# Antibody interface edits against the ribonuclease VapC

The target was VapC from Actinomycetota, a ribonuclease of the kind found in bacterial toxin–antitoxin systems. The site was largely helical, spanning Y13 to G32 and N50 to L65.

Target sequence: MAVTNWLIDKSAYTRLVASPDAQAWVERIERGLVRMSTVTRLQIGYSFRNGPQARSESGAPPLALMPLEYLTPAAEDRAVDVQLQLADRGLHRAPAIPDLLVAAVAEMAGLTVLALDTDFDLIAQVTGQAVERLRR

Starting antibody Fv: VH: EVKLQESGGGLVQPGGSLKLSCATSGFSISDYLMYWVRQTPEKRLEWVAYIYASIGFIYYPDTVKGRFTISRDNAKNTLYLQMSRLKSEDTAMYYCARMEYGGGLDYWGQGTTVTVSS VL: DIVLTQSPSSLSASLGDTITITCHASQNVRDFFSWYQQKPGNIPKLLIYKASSLQTGVPSRFSGSGSGTGFTLTISSLQPEDIATYYCQQFGITSLTFGGGTKLEIK

In silico complex, binder last:
Amino acid sequence: MAVTNWLIDKSAYTRLVASPDAQAWVERIERGLVRMSTVTRLQIGYSFRNGPQARSESGAPPLALMPLEYLTPAAEDRAVDVQLQLADRGLHRAPAIPDLLVAAVAEMAGLTVLALDTDFDLIAQVTGQAVERLRR
Amino acid sequence: EVKLQESGGGLVQPGGSLKLSCATSGFSISDYLMYWVRQTPEKRLEWVAYIYASIGFIYYPDTVKGRFTISRDNAKNTLYLQMSRLKSEDTAMYYCARMEYGGGLDYWGQGTTVTVSS
Amino acid sequence: DIVLTQSPSSLSASLGDTITITCHASQNVRDFFSWYQQKPGNIPKLLIYKASSLQTGVPSRFSGSGSGTGFTLTISSLQPEDIATYYCQQFGITSLTFGGGTKLEIK
């Protein structure tokens, strides 16, 4: 049986420590089972307060322990296709554009999305991909 | 200029308590992982606590968990280590240190000595 | 807890020699690994971070290599000022551990 690997979304990253499951996620991150897309990494970077904090967080756990998953042409094409399928339901404006990309990266890489954001549940109705909700 | 200076060490009897301080300047302690690391008389280096206020991590090794408490005062830019139920094996030079990119402790204080002896 | 087994515990070498110090981690620590120098009477000084990156101001005769569980510090062209104890160190979310140290003496 393959070991589950996750792709963490910004919504889960920012609330990780507050989760009642935080210790289990810390252990999974230490094992390298939680990955992050470049899209999410940039979203986290947008929120840094200053250069020193940005460099400190970038080189420190938990962020430094999350391997990056890069955007590929296949993932970009899939994100567009999913958006078209959502448009067939009148829902193409519901998910944020970063969420379409994160979901596509996870689907192409066989990773479970770890998120709080309900956009991923909507996307999964189209793709059937695995989504795990971070408990609050 | 980054600067760290420990204080509050001394001689204490077994079972006693002591609070160490680490005054810092040149950076905000809330932006970095901050560590207490001790060096035993046998020259072993051991971490005893860390705090990463930005993320909310606070961790201790099992050897001191429940006896030591790391804390900070952001207004004073000062890190603390409250030590309770001290044992002879806690005798060491205590350093505070900052971790930066790549996981290296790039700035250390000069240390404060704690001696636990009858 | 992750255990670092550092070897040798002591080493005697001649000026100009190249020496290696090894450190084995009980679990995969990727490249979250550092090396320190502590000269007699001084505080520890960071030499190498991220397994192989040289800290600013450290001579290029120091180098680090390895990833995962096996790490090596190499000092080439030994100088008199290299008399020190050297420590390896790993870090993660729940721990930061040091090796037992290697005391280097120069004949």

Residues were numbered sequentially along each chain, not by an antibody scheme. All structures and outcomes here were computed, and none was measured.

## CDR-L1 and the surrounding loops

Our model estimated that light-chain F32L with G92N boosted binding over the starting design. Leucine kept the phenylalanine's contact with target L65 but gave up A64, while asparagine lay against target E30, which glycine had only grazed. Either edit could have supplied the gain, and both were carried forward.

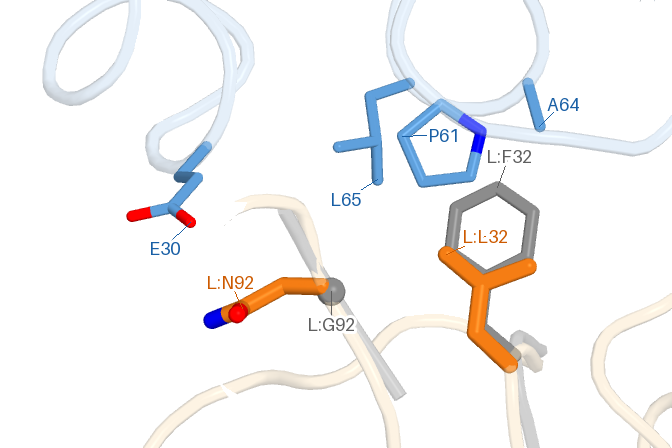
Light-chain F32L and G92N beside target E30, P61, A64 and L65, with old side chains gray, new ones orange and target residues blue. Only one of the repeated predictions is pictured each time, with dashes for its possible hydrogen bonds; the text counts only contacts that most of the models share.

Compared with the best design so far, the mutant carrying heavy-chain D31E and G102L with light-chain R30N showed a large loss of predicted affinity. It could not be placed reliably on the target. D31 had formed a salt bridge with target R49, and R30 had hydrogen-bonded to the backbone of target I29, E30 and L65, which asparagine may be too short to reach. Leucine may also have crowded target G59.

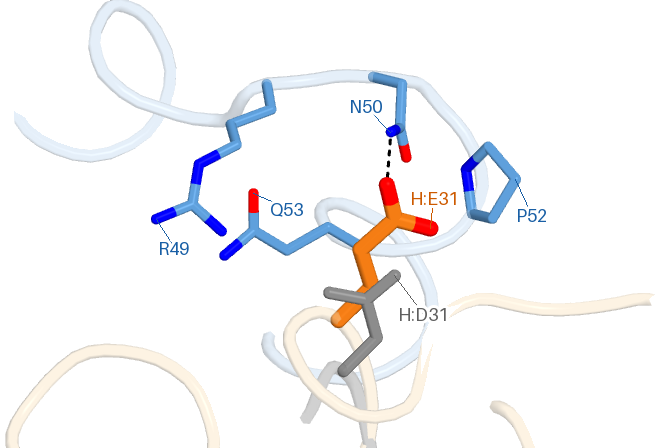
Heavy-chain D31E near target R49, N50, P52 and Q53.

The mutant with heavy-chain Y52R and light-chain I93R looked like a far worse binder in the model, and its position was uncertain. Y52 had lain against target A60 and bonded to the E57 backbone. I93 had nestled among target V26, I29, E30, P61 and L65, a mostly nonpolar patch that probably suited a charged arginine poorly.

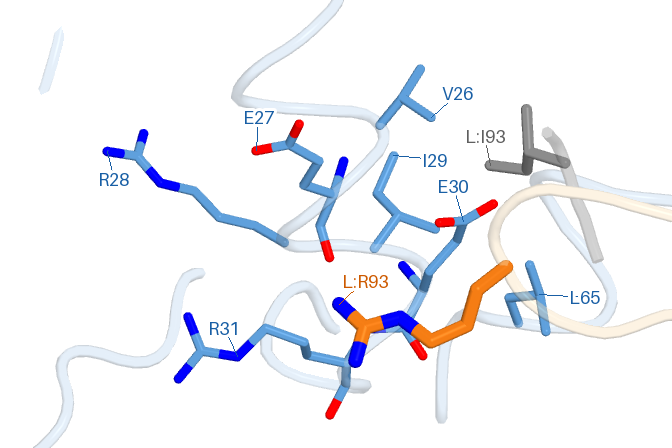
Light-chain I93R, overlaid on the earlier design's pose, near target V26, I29, E30 and L65.

According to the prediction, the mutant with heavy-chain Y101D and light-chain L32W bound worse than the best design so far. Aspartate still touched target G59, and tryptophan added A64 to the L65 contact. However, light-chain R30 lost its backbone bonds to target I29 and L65, perhaps displaced by the bulky ring nearby.

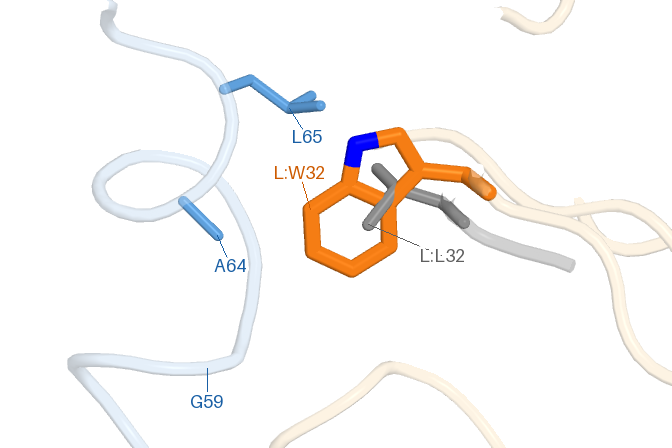
Light-chain L32W beside target G59, A64 and L65.

## The heavy-chain loops and the target's E57–P62 stretch

Our model estimated that heavy-chain G56A, Y59D and Y101M together greatly diminished binding, and it found no dependable arrangement of the complex. G56 and Y59 had only brushed target V17 and V26, respectively, while Y101 had rested on G59. These modest contacts did not explain so large a loss.

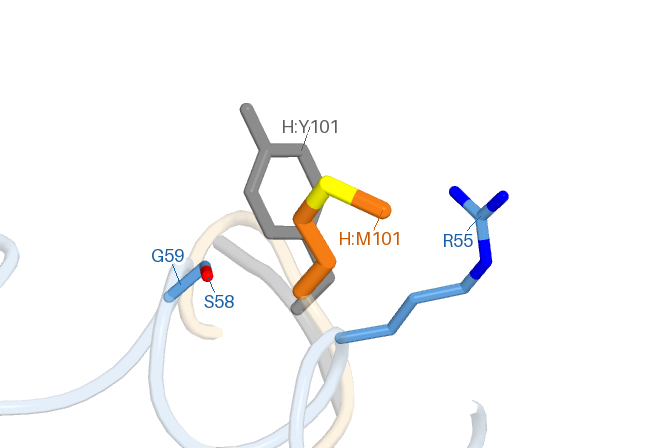
Heavy-chain Y101M near target R55, S58 and G59.

Heavy-chain Y52Q alone gave a gain in predicted affinity and was carried forward. Tyrosine had touched target A60 and bonded to the E57 backbone, whereas glutamine hydrogen-bonded to E57 itself and to the P61 backbone. Nearby, heavy-chain S30 gained a bond to target R49, S54 gained one to E57, and L33 settled against P61. A slimmer side chain able to both donate and accept hydrogen bonds apparently let the loops seat more closely.

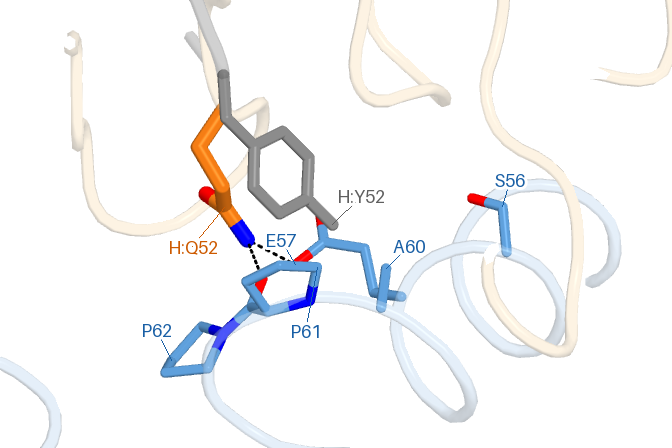
Heavy-chain Y52Q among target S56, E57, A60, P61 and P62.

The mutant with heavy-chain Y32L, Y50V and I55L looked like a much worse binder in the prediction. Leucine at 32 scarcely reached target P52 and S56, where tyrosine had packed, and valine at 50 lost a faint contact with P61. L55 kept the isoleucine's contacts with target Y13 and P62, so the lost aromatic rings were the likelier cause.

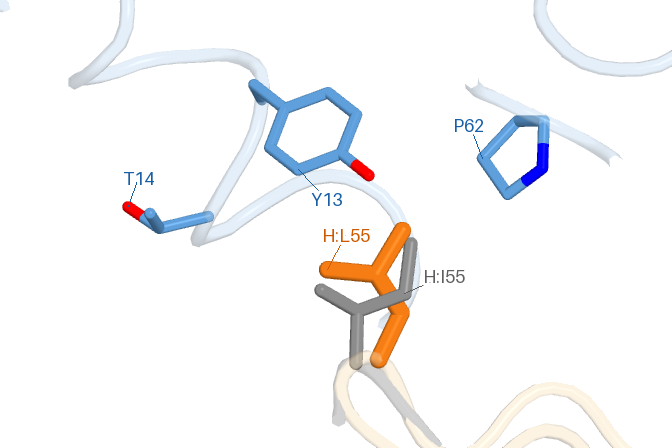
Heavy-chain I55L beside target Y13, T14 and P62.

With heavy-chain Y32M and Q52Y and light-chain T94N, the mutant was predicted to bind far worse than the best design so far. Methionine, like leucine, only skimmed target P52 and S56. Restoring tyrosine removed the glutamine's bonds to target E57 and P61, undoing a favorable edit. N94 kept the threonine's main-chain bond to target E30 but lost the side-chain one.

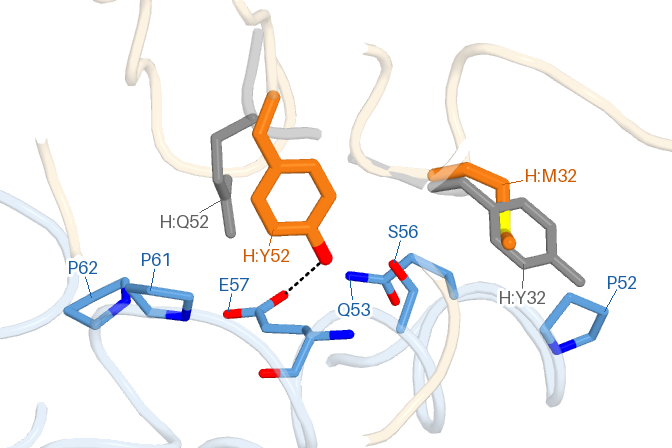
Heavy-chain Q52Y and Y32M near target P52, S56, E57 and P61.

Our model estimated that heavy-chain M99Y diminished binding. Tyrosine preserved the contact with target A60 and added a hydrogen bond to the G59 backbone. Yet heavy-chain G103 lost its own bond to G59, heavy-chain L33 left target P61, and light-chain F91 left A60. The larger ring seemed to win its bond at its neighbors' expense.

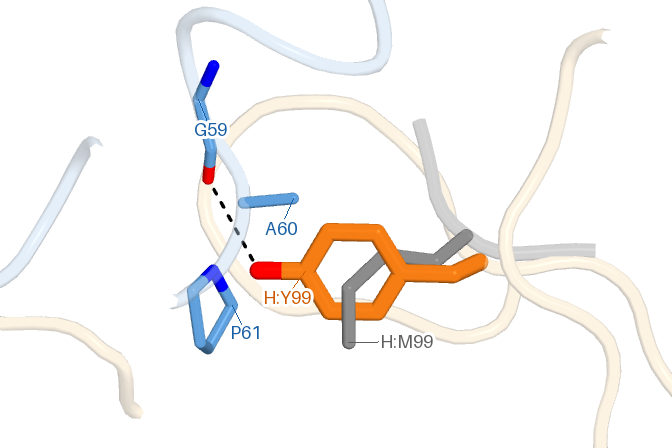
Heavy-chain M99Y beside target G59, A60 and P61.

The mutant carrying heavy-chain Y32F and G56S showed lower predicted affinity than the best design so far. Phenylalanine still covered target P52 and S56, and serine remained at the fringe of V17, so the contacts left the loss unexplained. The tyrosine hydroxyl or the glycine's backbone freedom may have mattered.

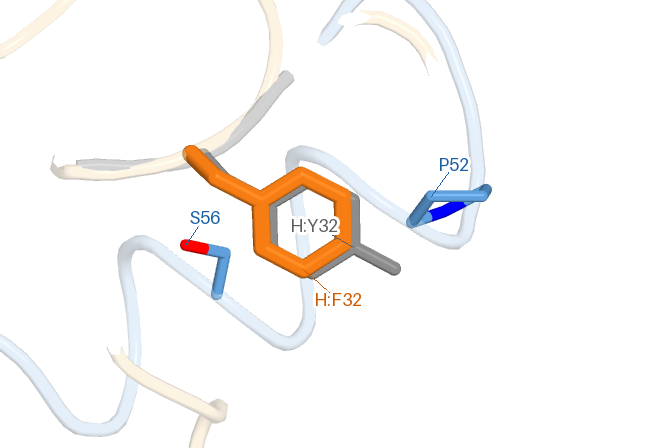
Heavy-chain Y32F against target P52 and S56.

## Both flanks of the interface

In the model, the mutant with heavy-chain D31N and light-chain N92Q looked like neither a better nor a worse binder, and it was not kept. Asparagine replaced the salt bridge to target R49 with a hydrogen bond and retained N50, Q53 and S56. Glutamine added target L65 to the E30 contact. Unless the edits offset each other, the charge at heavy-chain 31 was dispensable.

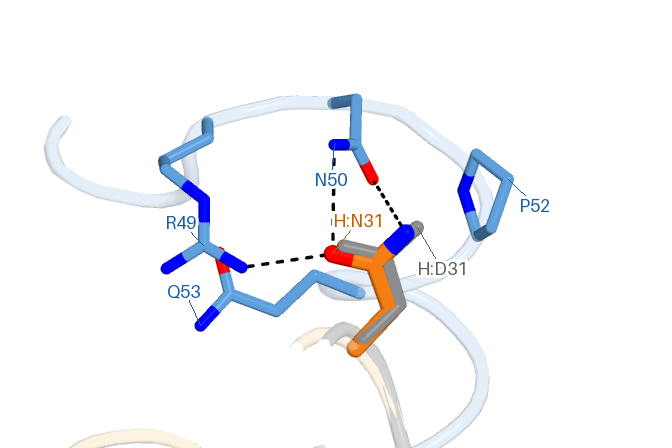
Heavy-chain D31N near target R49, N50, P52 and Q53.

According to the prediction, the mutant with heavy-chain L33I and S54V and light-chain R30P bound worse. Isoleucine lost the leucine's packing on target A60 and P61, and valine gave up the serine's hydrogen bonds to E57. Proline still touched target L65 but, lacking a donor, could not replace the arginine's backbone bonds. Lost polar contacts on both flanks plausibly contributed.

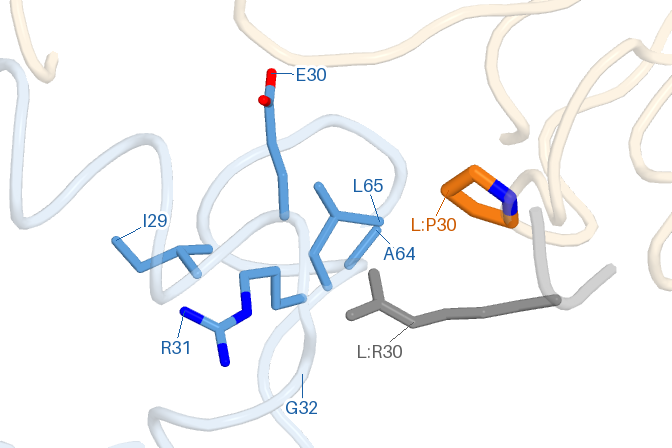
Light-chain R30P beside target I29, E30, A64 and L65.

Our model estimated that heavy-chain I55F with Y101L weakened binding. Phenylalanine extended the contacts with target Y13 and P62 to L16 and V17, but neighboring heavy-chain S54 lost its main-chain bond to E57. Leucine hardly reached target R55, on which tyrosine had rested. The added nonpolar contact apparently did not offset these losses.

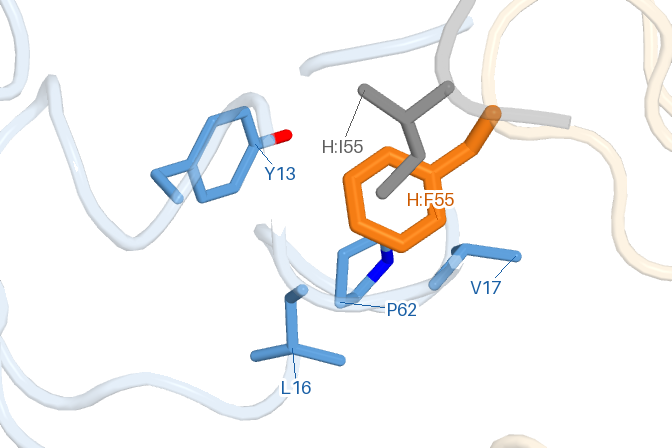
Heavy-chain I55F among target Y13, L16, V17 and P62.

## CDR-L3 and its heavy-chain neighbors

The mutant carrying light-chain N92V and T94E showed a large loss of predicted affinity and had no well-defined docking position. Both original residues had contacted target E30, with T94 bonding through its main chain and side chain. Glutamate at 94 would have removed the hydroxyl donor and set like charges together, a plausible cause.

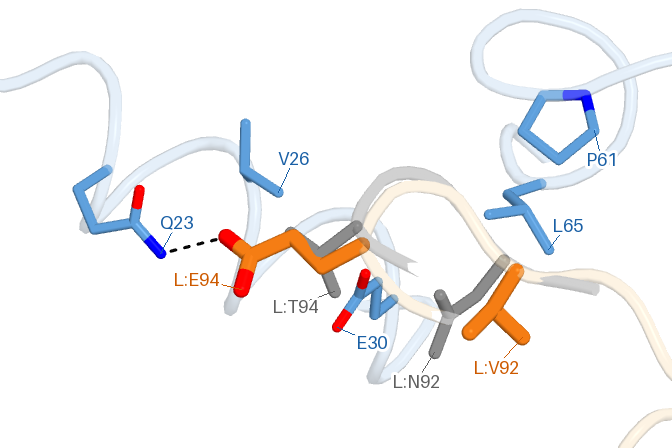
Light-chain T94E and N92V near target V26, E30, P61 and L65.

The mutant with heavy-chain I55L and light-chain T94S looked like a better binder in the model, and both edits were carried forward. Leucine retained target Y13 and P62. Serine shed the threonine's packing on target E30 but kept both hydrogen bonds, suggesting that the hydroxyl mattered more than the methyl group. No new contact accounted for the gain.

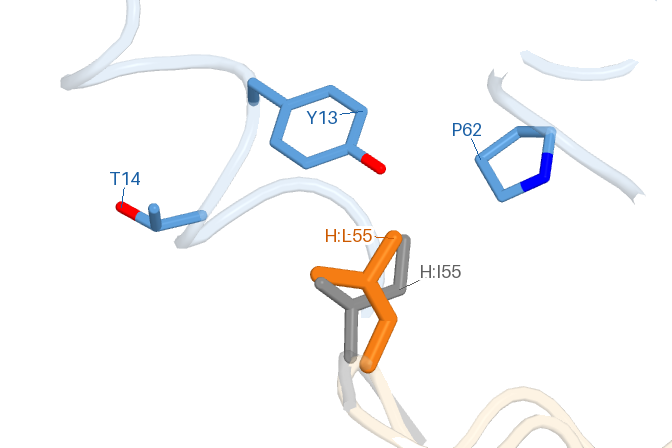
Heavy-chain I55L next to target Y13, T14 and P62.

With heavy-chain G102V and light-chain F91E, the mutant was predicted to bind far worse than the best design so far. Valine lost the glycine's backbone bond to target G59, probably because that close approach left little room for a side chain. Glutamate gave up target A64 and placed a charge against nonpolar P61. Heavy-chain D31, Y32 and L33 also lost contacts.

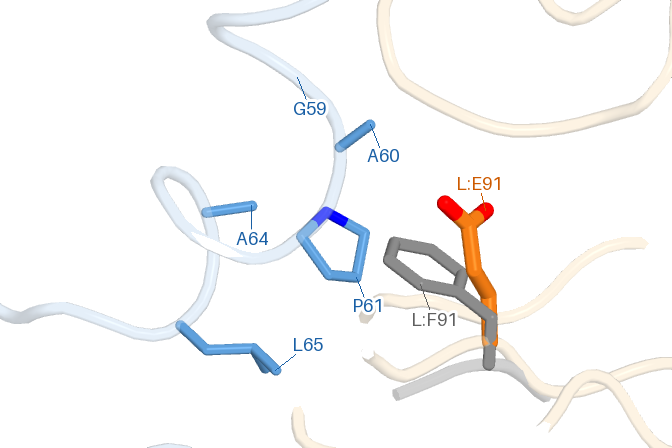
Light-chain F91E beside target A60, P61, A64 and L65.

Our model estimated that heavy-chain L33N with light-chain F33L and F91V boosted binding, and all three edits were kept. Asparagine traded packing on target A60 and P61 for a hydrogen bond to the P61 backbone, which heavy-chain Q52 relinquished. V91 stayed on P61, leaving target A64 to light-chain L32. Light-chain 33 made no lasting contact before or after. No single edit could be credited.

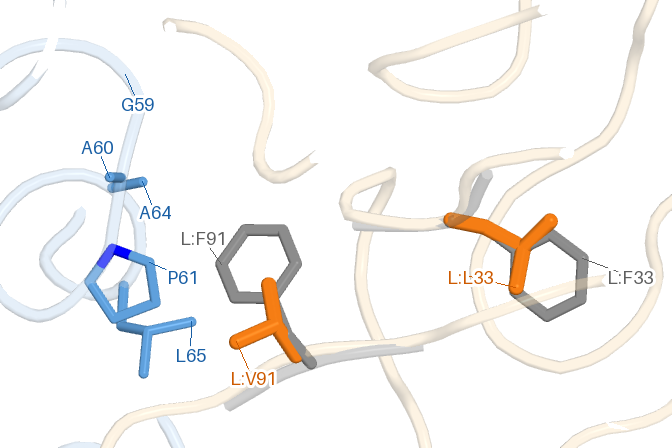
Light-chain F91V and F33L, with target G59, A60, P61, A64 and L65.

## What the target favored

That last mutant was the best design overall, predicted to bind far better than the start, with a confidently modelled interface. It carried heavy-chain L33N, Y52Q and I55L and light-chain F32L, F33L, F91V, G92N and T94S.

Final design: VH: EVKLQESGGGLVQPGGSLKLSCATSGFSISDYNMYWVRQTPEKRLEWVAYIQASLGFIYYPDTVKGRFTISRDNAKNTLYLQMSRLKSEDTAMYYCARMEYGGGLDYWGQGTTVTVSS VL: DIVLTQSPSSLSASLGDTITITCHASQNVRDLLSWYQQKPGNIPKLLIYKASSLQTGVPSRFSGSGSGTGFTLTISSLQPEDIATYYCQQVNISSLTFGGGTKLEIK

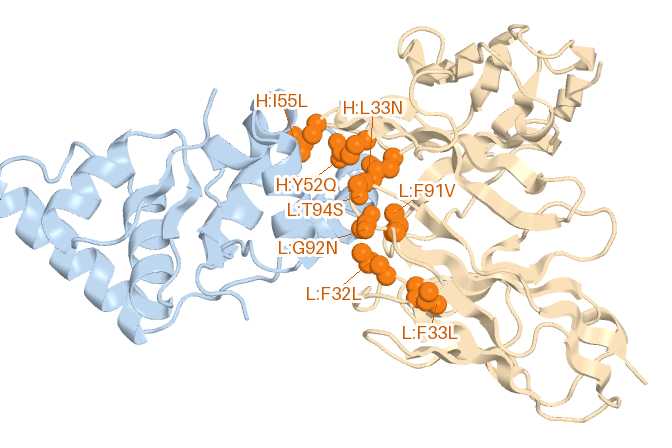
The final complex, with the target pale blue, the binder pale orange and side chains that differ from the start as orange spheres.

The predictions favored compact hydrogen-bonding side chains at the target's polar groups: heavy-chain Q52 and S54 at E57, heavy-chain N33 at the P61 backbone, and light-chain S94 at E30. Heavy-chain 31 appeared to accept aspartate or asparagine. The preferred designs also kept light-chain R30 against the target backbone, heavy-chain G102 and G103 close to target G59, and heavy-chain Y32 and Y101 on target S56 and R55, respectively.

Nonpolar contact came from light-chain I93 at target V26, I29 and L65, light-chain L32 and V91 around P61 to L65, and heavy-chain L55, F57 and M99 at Y13, V17 and A60, respectively. The predictions disfavored rings at heavy-chain 52 and 99. With less certainty, because those edits came in groups, they also disfavored charges at light-chain 91, 93 and 94, added bulk at light-chain 32 or heavy-chain 55 and 102, and replacement of heavy-chain Y32, heavy-chain Y101 or light-chain R30.